Target, 5-hydroxyisourate hydrolase: MITTHVLDTAAGRPGKQIAIELERDVGGSWHPVGRGTTDDDGRLRTLTPAGPVEPGTYRIRFATGAYLAALGQTGFFPVVEIQFTVDDGAQHYHVPLLLSPYGYSTYRGS

Starting minibinder, 68 residues: SNLFKRLIPAHQKALRARERTFMRFMAEEYEEYKGFLSEGQAEAILMQAMRTFYGRMRKEMKRLLAQQ

Modelled complex:
């Protein structure tokens, strides 16, 4: 299972209603795996179905520019795109975004 | 600094709620990344988030005081 969590670090609030797309590299092309928007806690609980995922290289994209525009702000990051690998698809892969105005952090959790 | 104490109670309440939300988020994320990140890596992530949040909170306190 692949999960994420978005914090708007400058505001000290979950990043709500951020559009997210998750894709897997299949033969050199990005194939959709999941999509949606974050909830009031900054999570997208349906990004992948319950259970194992296919091994491979994944790309998660956060529509950060649209998020900030909806708040009346101009952002430096129109999209944040993070690629990561899944070796054992039965494990839990947590890939969060801590979004700041001119920087961000991501890391692997579970 | 005494910026916070100079704010009216409504502004103090709003900023405390924002701080509680920030701290809850970071505590939840700690539970999710322990065991993958070294203690030093975890600290670096937390410190960078804290610098951003409290830096912006200080600016917000100054803005609110200017409106009072």
């Amino acid at each position: 299972m692949i999960t994420t969590h978005v914090l708007d670090t400058a505001a000290g609030r979950p990043g709500k209603q951020i559009a997210i797309e998750l894709e897997r590299d299949v033969g050199g092309s990005w194939h959709p795996v999941g999509r949606g928007t974050t909830d009031d806690d900054g999570r997208l609980r349906t990004l992948t179905p319950a259970g194992p995922v296919e091994p491979g290289t994944y790309r998660i994209r956060f529509a950060t520019g649209a998020y900030l525009a909806a708040l009346g702000q101009t952002g430096f990051f129109p999209v944040v795109e993070i690629q990561f690998t899944v070796d054992d698809g039965a494990q839990h892969y947590h890939v969060p975004l801590l979004l700041s105005p001119y920087g961000y952090s991501t890391y692997r959790g579970s | 600094s005494n910026l916070f104490k100079r704010l009216i109670p409504a502004h103090q309440k709003a900023l405390r709620a924002r701080e509680r939300t920030f701290m809850r988020f970071m505590a939840e994320e700690y539970e999710e990344y322990k065991g993958f990140l070294s203690e030093g890596q975890a600290e670096a992530i937390l410190m960078q988030a804290m610098r951003t949040f409290y830096g912006r909170m200080r600016k917000e306190m100054k803005r609110l005081l200017a409106q009072q």

The site is a stretch of the target's strands, including H5, L7, H94 and L98, bordered by loops that carry T9 to A11, R43, and Y107 to S110. The binder lays two helices across it, with the loop between them beside the target's C-terminus. The structures and binding effects described here all come from computation, and none has been measured.

The first round makes I45L in the binder's second helix, where the isoleucine rests against target Y107. Predicted binding is weaker. Leucine reaches the same tyrosine, so the contacts don't explain the loss. The starting sequence remains the working design.

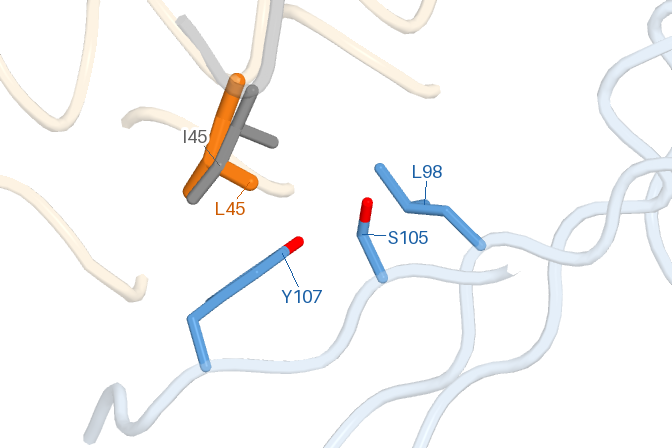
Binder mutation I45L beside target L98, S105 and Y107, with the old side chain gray, the new one orange and target residues blue. Each close-up shows one of several predicted models, with close polar atoms joined by dashes; the text follows the consensus of the predictions, so the two can differ.

Next comes E29T, in the first helix. The glutamate lies against target H5 and hydrogen-bonds to H5, H94 and Y107. Computed binding goes down sharply, and the model cannot place the variant reliably. Threonine is probably unable to reproduce that polar network.

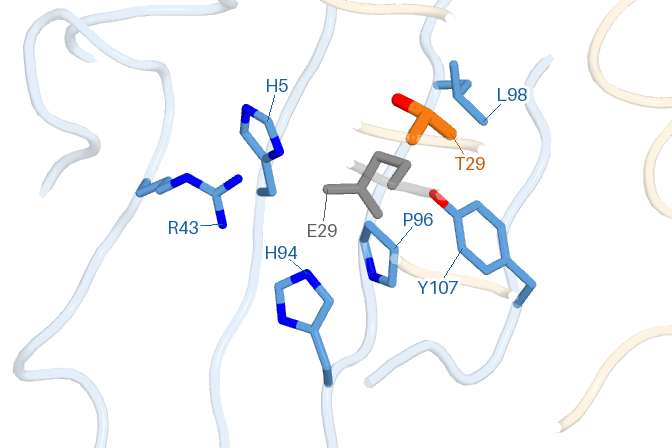
E29T among target H5, R43, H94 and Y107.

A49L changes a second-helix alanine that only grazes target T9 and L98. By the model, this variant is far less likely to bind. It yields no trustworthy pose to inspect, but a plausible reading is that leucine needs more room than the site offers.

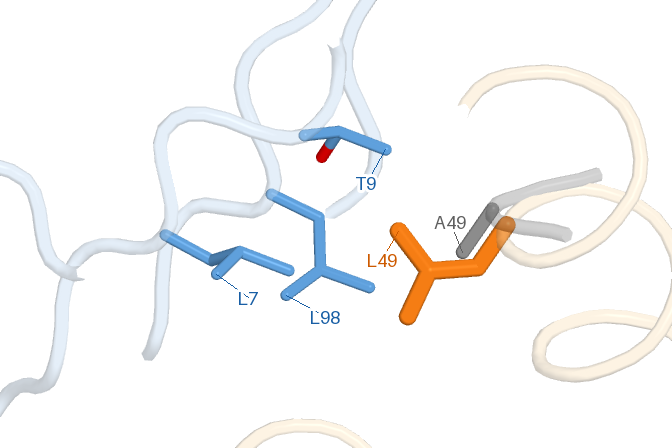
A49L, laid onto the earlier design's pose, with target L7, T9 and L98.

E29A trims away the group that hydrogen-bonds to target H5, H94 and Y107. The result is inferior by the score. Alanine merely brushes target L7, and contacts shift elsewhere: binder F25 gains target P14 and binder A49 gains T9, while binder R18 loses A11 and G12 and binder F22 loses L7. The missing hydrogen bonds are the likely cost.

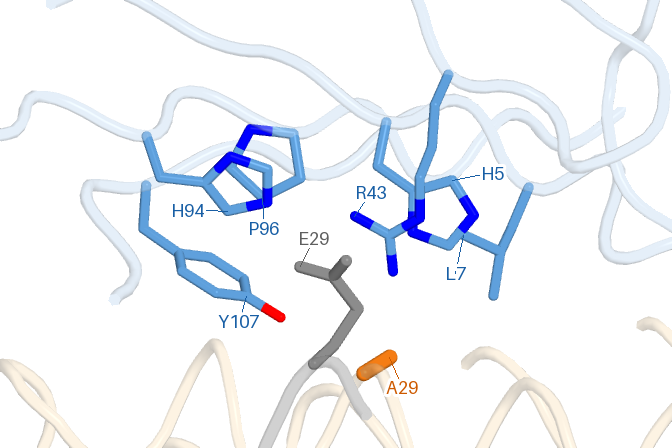
E29A with target H5, L7, H94 and Y107.

E29K reverses the charge facing those same histidines and tyrosine. Computed binding goes down. Lysine keeps a hydrogen bond to target H5 and touches L98, but gives up the bonds to H94 and Y107. It also brings a positive charge near target R43, which probably adds a penalty.

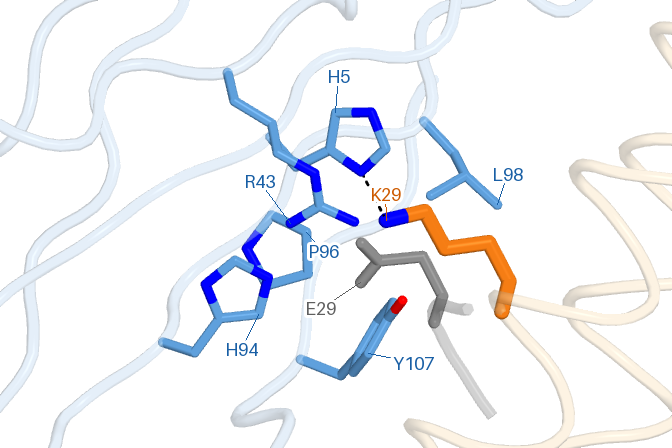
E29K near target H5, R43, H94 and L98.

E29Q offers target H5, H94 and Y107 an amide in place of the carboxylate. Predicted binding is much weaker, and no dependable bound arrangement emerges. Since glutamine has nearly the same shape as glutamate, the charged acceptor itself seems to matter. The contacts don't explain why glutamine and threonine fare worse than alanine and lysine. E29 stays.

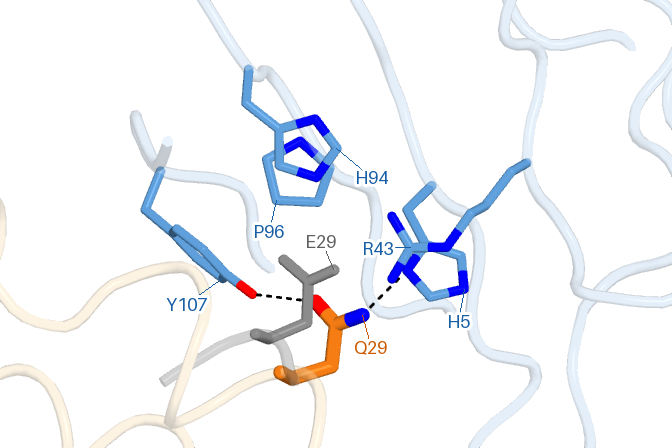
E29Q with target H5, R43, H94 and Y107.

A49T puts a small, branched, polar residue where alanine skims target T9 and L98. The variant is far inferior by the score, and its placement is uncertain. Taken with the leucine result, this suggests that the helix approaches too closely here to accept extra bulk. The working design is still the starting sequence.

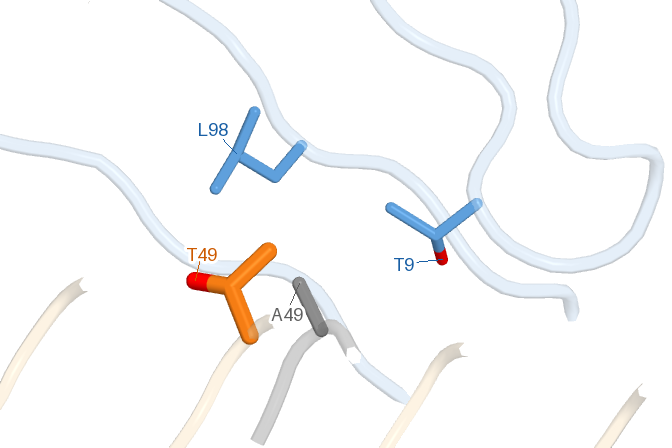
A49T facing target T9 and L98.

Y33M replaces a first-helix tyrosine that leans on target Y107. Computed binding goes up, and the mutation enters the working design. Methionine has the same partner, so the contacts alone don't account for the gain. A flexible nonpolar chain may simply fit against the target's ring more comfortably.

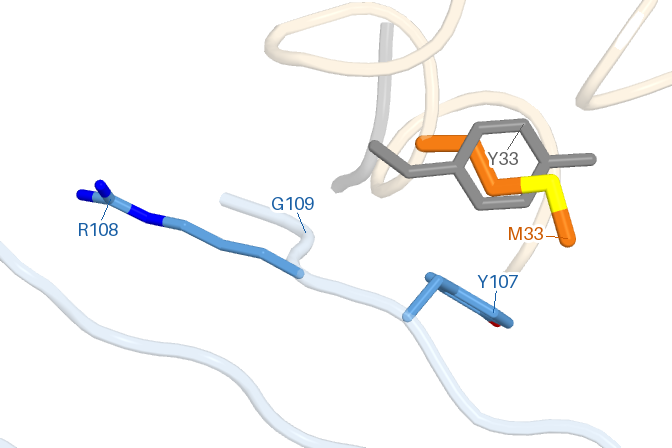
Y33M beside target Y107, R108 and G109.

M33E then turns that methionine, lying against target Y107, into an acid. Predicted binding becomes much weaker, so M33 is kept. Glutamate still touches Y107 and even hydrogen-bonds to it, but that bond probably cannot repay the cost of drawing a charge partly out of water.

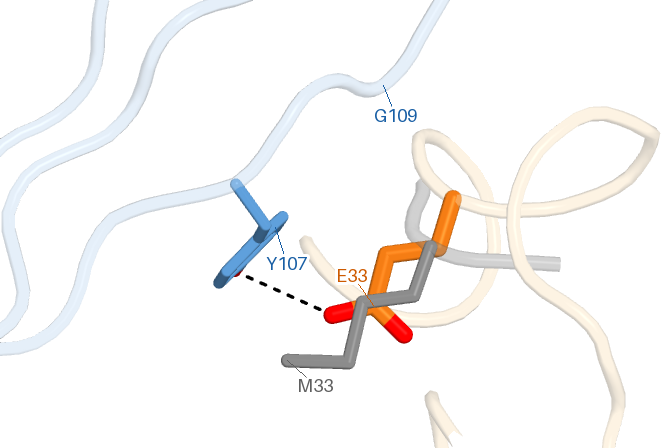
M33E with target Y107 and G109.

In the binder's loop, F36E replaces a ring that lies along target R108, G109 and S110. Computed binding is essentially unchanged, and F36 stays. Glutamate keeps those neighbors and adds a salt bridge to R108 and a hydrogen bond to S110, while binder E32 loses its hydrogen bond to target H94. The polar gains may just offset that loss and the missing ring.

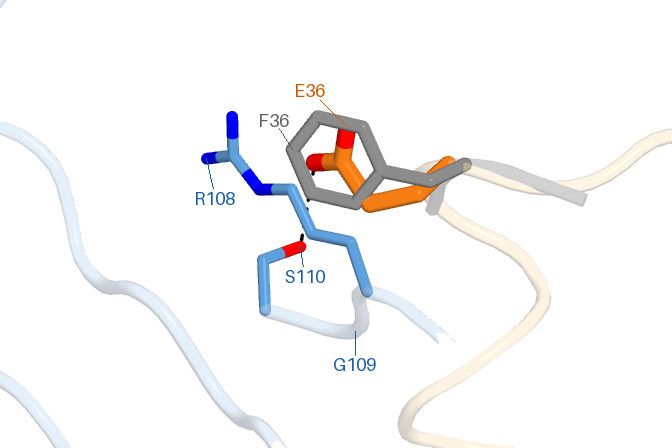
F36E alongside target R108, G109 and S110.

T52Y alters a second-helix threonine that touches target T9 and A10 and hydrogen-bonds to S100. The model rates this variant less likely to bind, and it is set aside. Tyrosine spreads over target T9, A10, S100 and P101, but the hydrogen bond disappears and binder F53 loses target A11. The larger ring may disturb how the helix sits.

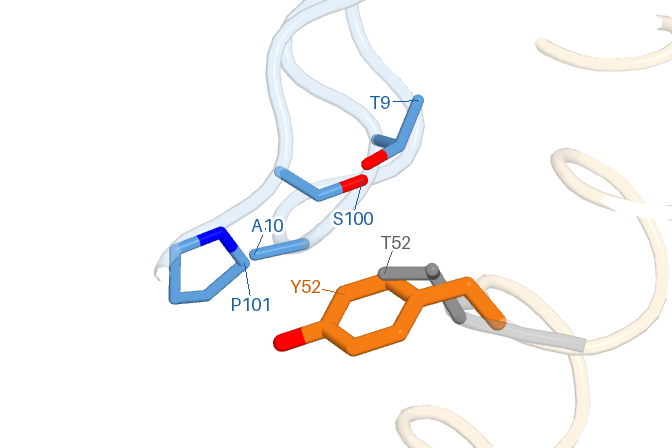
T52Y among target T9, A10, S100 and P101.

M26Y changes a first-helix methionine that, in the working design, makes only glancing contact with target L7. Computed binding falls steeply, so M26 remains. Tyrosine finds no consistent partner on the target, and the backbone hydrogen bond between binder E32 and target S110 is lost. Perhaps methionine helps position the helices in a way that a rigid ring cannot.

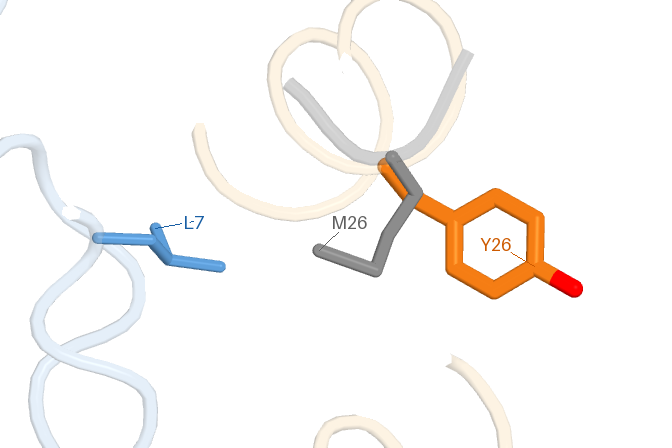
M26Y near target L7.

E32S shortens a glutamate that forms a salt bridge with target R43, touches and hydrogen-bonds to H94, and shares a backbone hydrogen bond with S110. The variant is superior by the score, and S32 joins M33 in the working design. Of those contacts, only the backbone bond survives. Lost contacts don't explain a gain, though the long acid may have been costly to desolvate or to hold near binder E28 and E29.

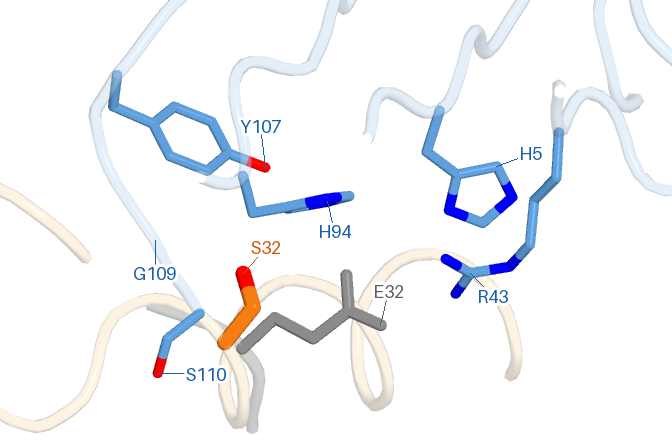
E32S with target R43, H94 and S110.

F25L exchanges a first-helix ring that covers target H5, V6, L7 and L98. Predicted binding is stronger, and this mutation is carried forward too. Leucine keeps target L7 and meets R13 and P14. Binder E29 now also touches target L7 and binder A49 settles against T9, while binder F22 and T52 lose those respective partners. The smaller side chain seems to let the helices seat differently.

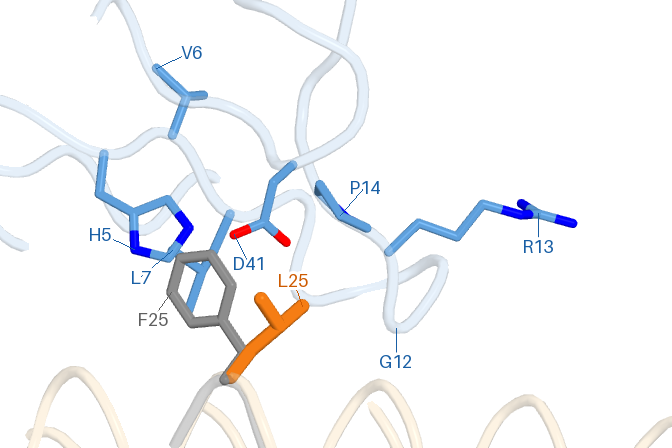
F25L among target H5, V6, L7, R13 and P14.

F36T returns to the loop phenylalanine and its contacts with target R108, G109 and S110. The score is about level with that of the working design, which keeps F36. Threonine touches R108 and G109 and hydrogen-bonds to the R108 backbone, while binder S32 gains contact with target H94. Here too, a polar interaction appears to stand in for the ring.

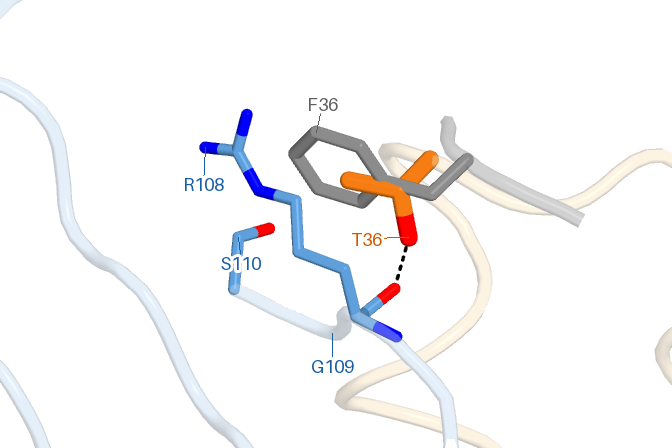
F36T beside target R108, G109 and S110.

F36D places a short acid where the ring meets target R108 through S110. Computed binding holds roughly steady, and the mutation is not adopted. Aspartate touches R108 and G109, forms a salt bridge with R108, and hydrogen-bonds to the backbone and side chain of S110. Binder S32 again meets target H94. This end of the target is probably adaptable enough to suit several chemistries.

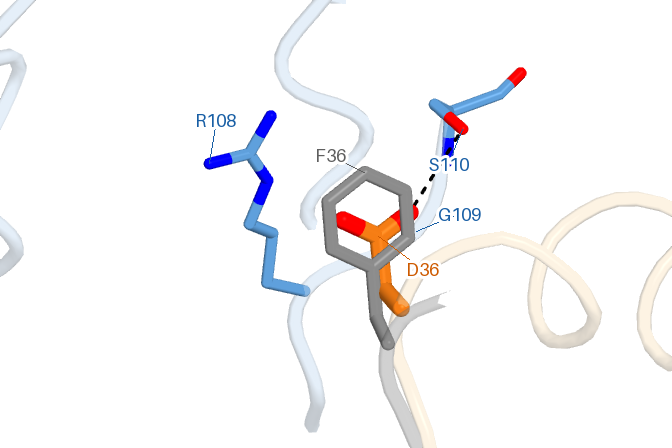
F36D with target R108, G109 and S110.

The best design overall is F25L/E32S/Y33M, with a confidently modelled interface and far stronger predicted binding than the start.

Its sequence: SNLFKRLIPAHQKALRARERTFMRLMAEEYESMKGFLSEGQAEAILMQAMRTFYGRMRKEMKRLLAQQ

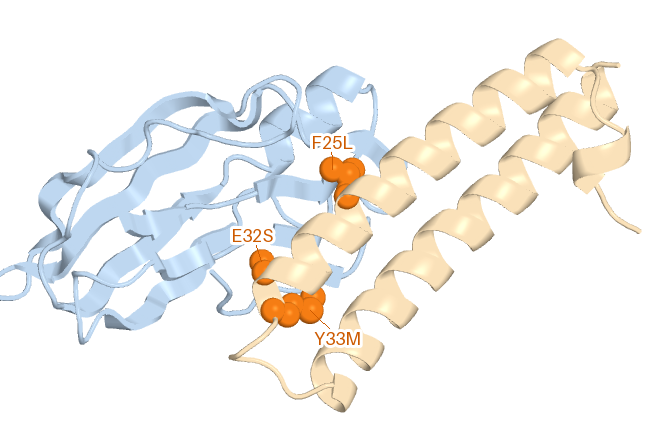
The whole final complex, with the target pale blue, the binder pale orange and the side chains changed by F25L/E32S/Y33M as orange spheres.

Against this target, the predictions favor a glutamate at binder position 29, hydrogen-bonded to target H5, H94 and Y107; none of the replacements tried matches it. They also favor nonpolar side chains around target Y107, with methionine at 33 and isoleucine at 45 alongside the untested binder L37. Leucine is preferred to phenylalanine at 25, against target L7, R13 and P14, and serine to glutamate at 32, where a backbone bond to target S110 appears sufficient. Position 36 is permissive, accepting phenylalanine, threonine or either acid about equally. The changes to avoid, by the model, are extra bulk in place of binder A49, tyrosine in place of M26 or T52, and an acid at 33. Added hydrogen bonds and salt bridges do not by themselves raise computed binding here, and the fit around the central glutamate seems to count for more.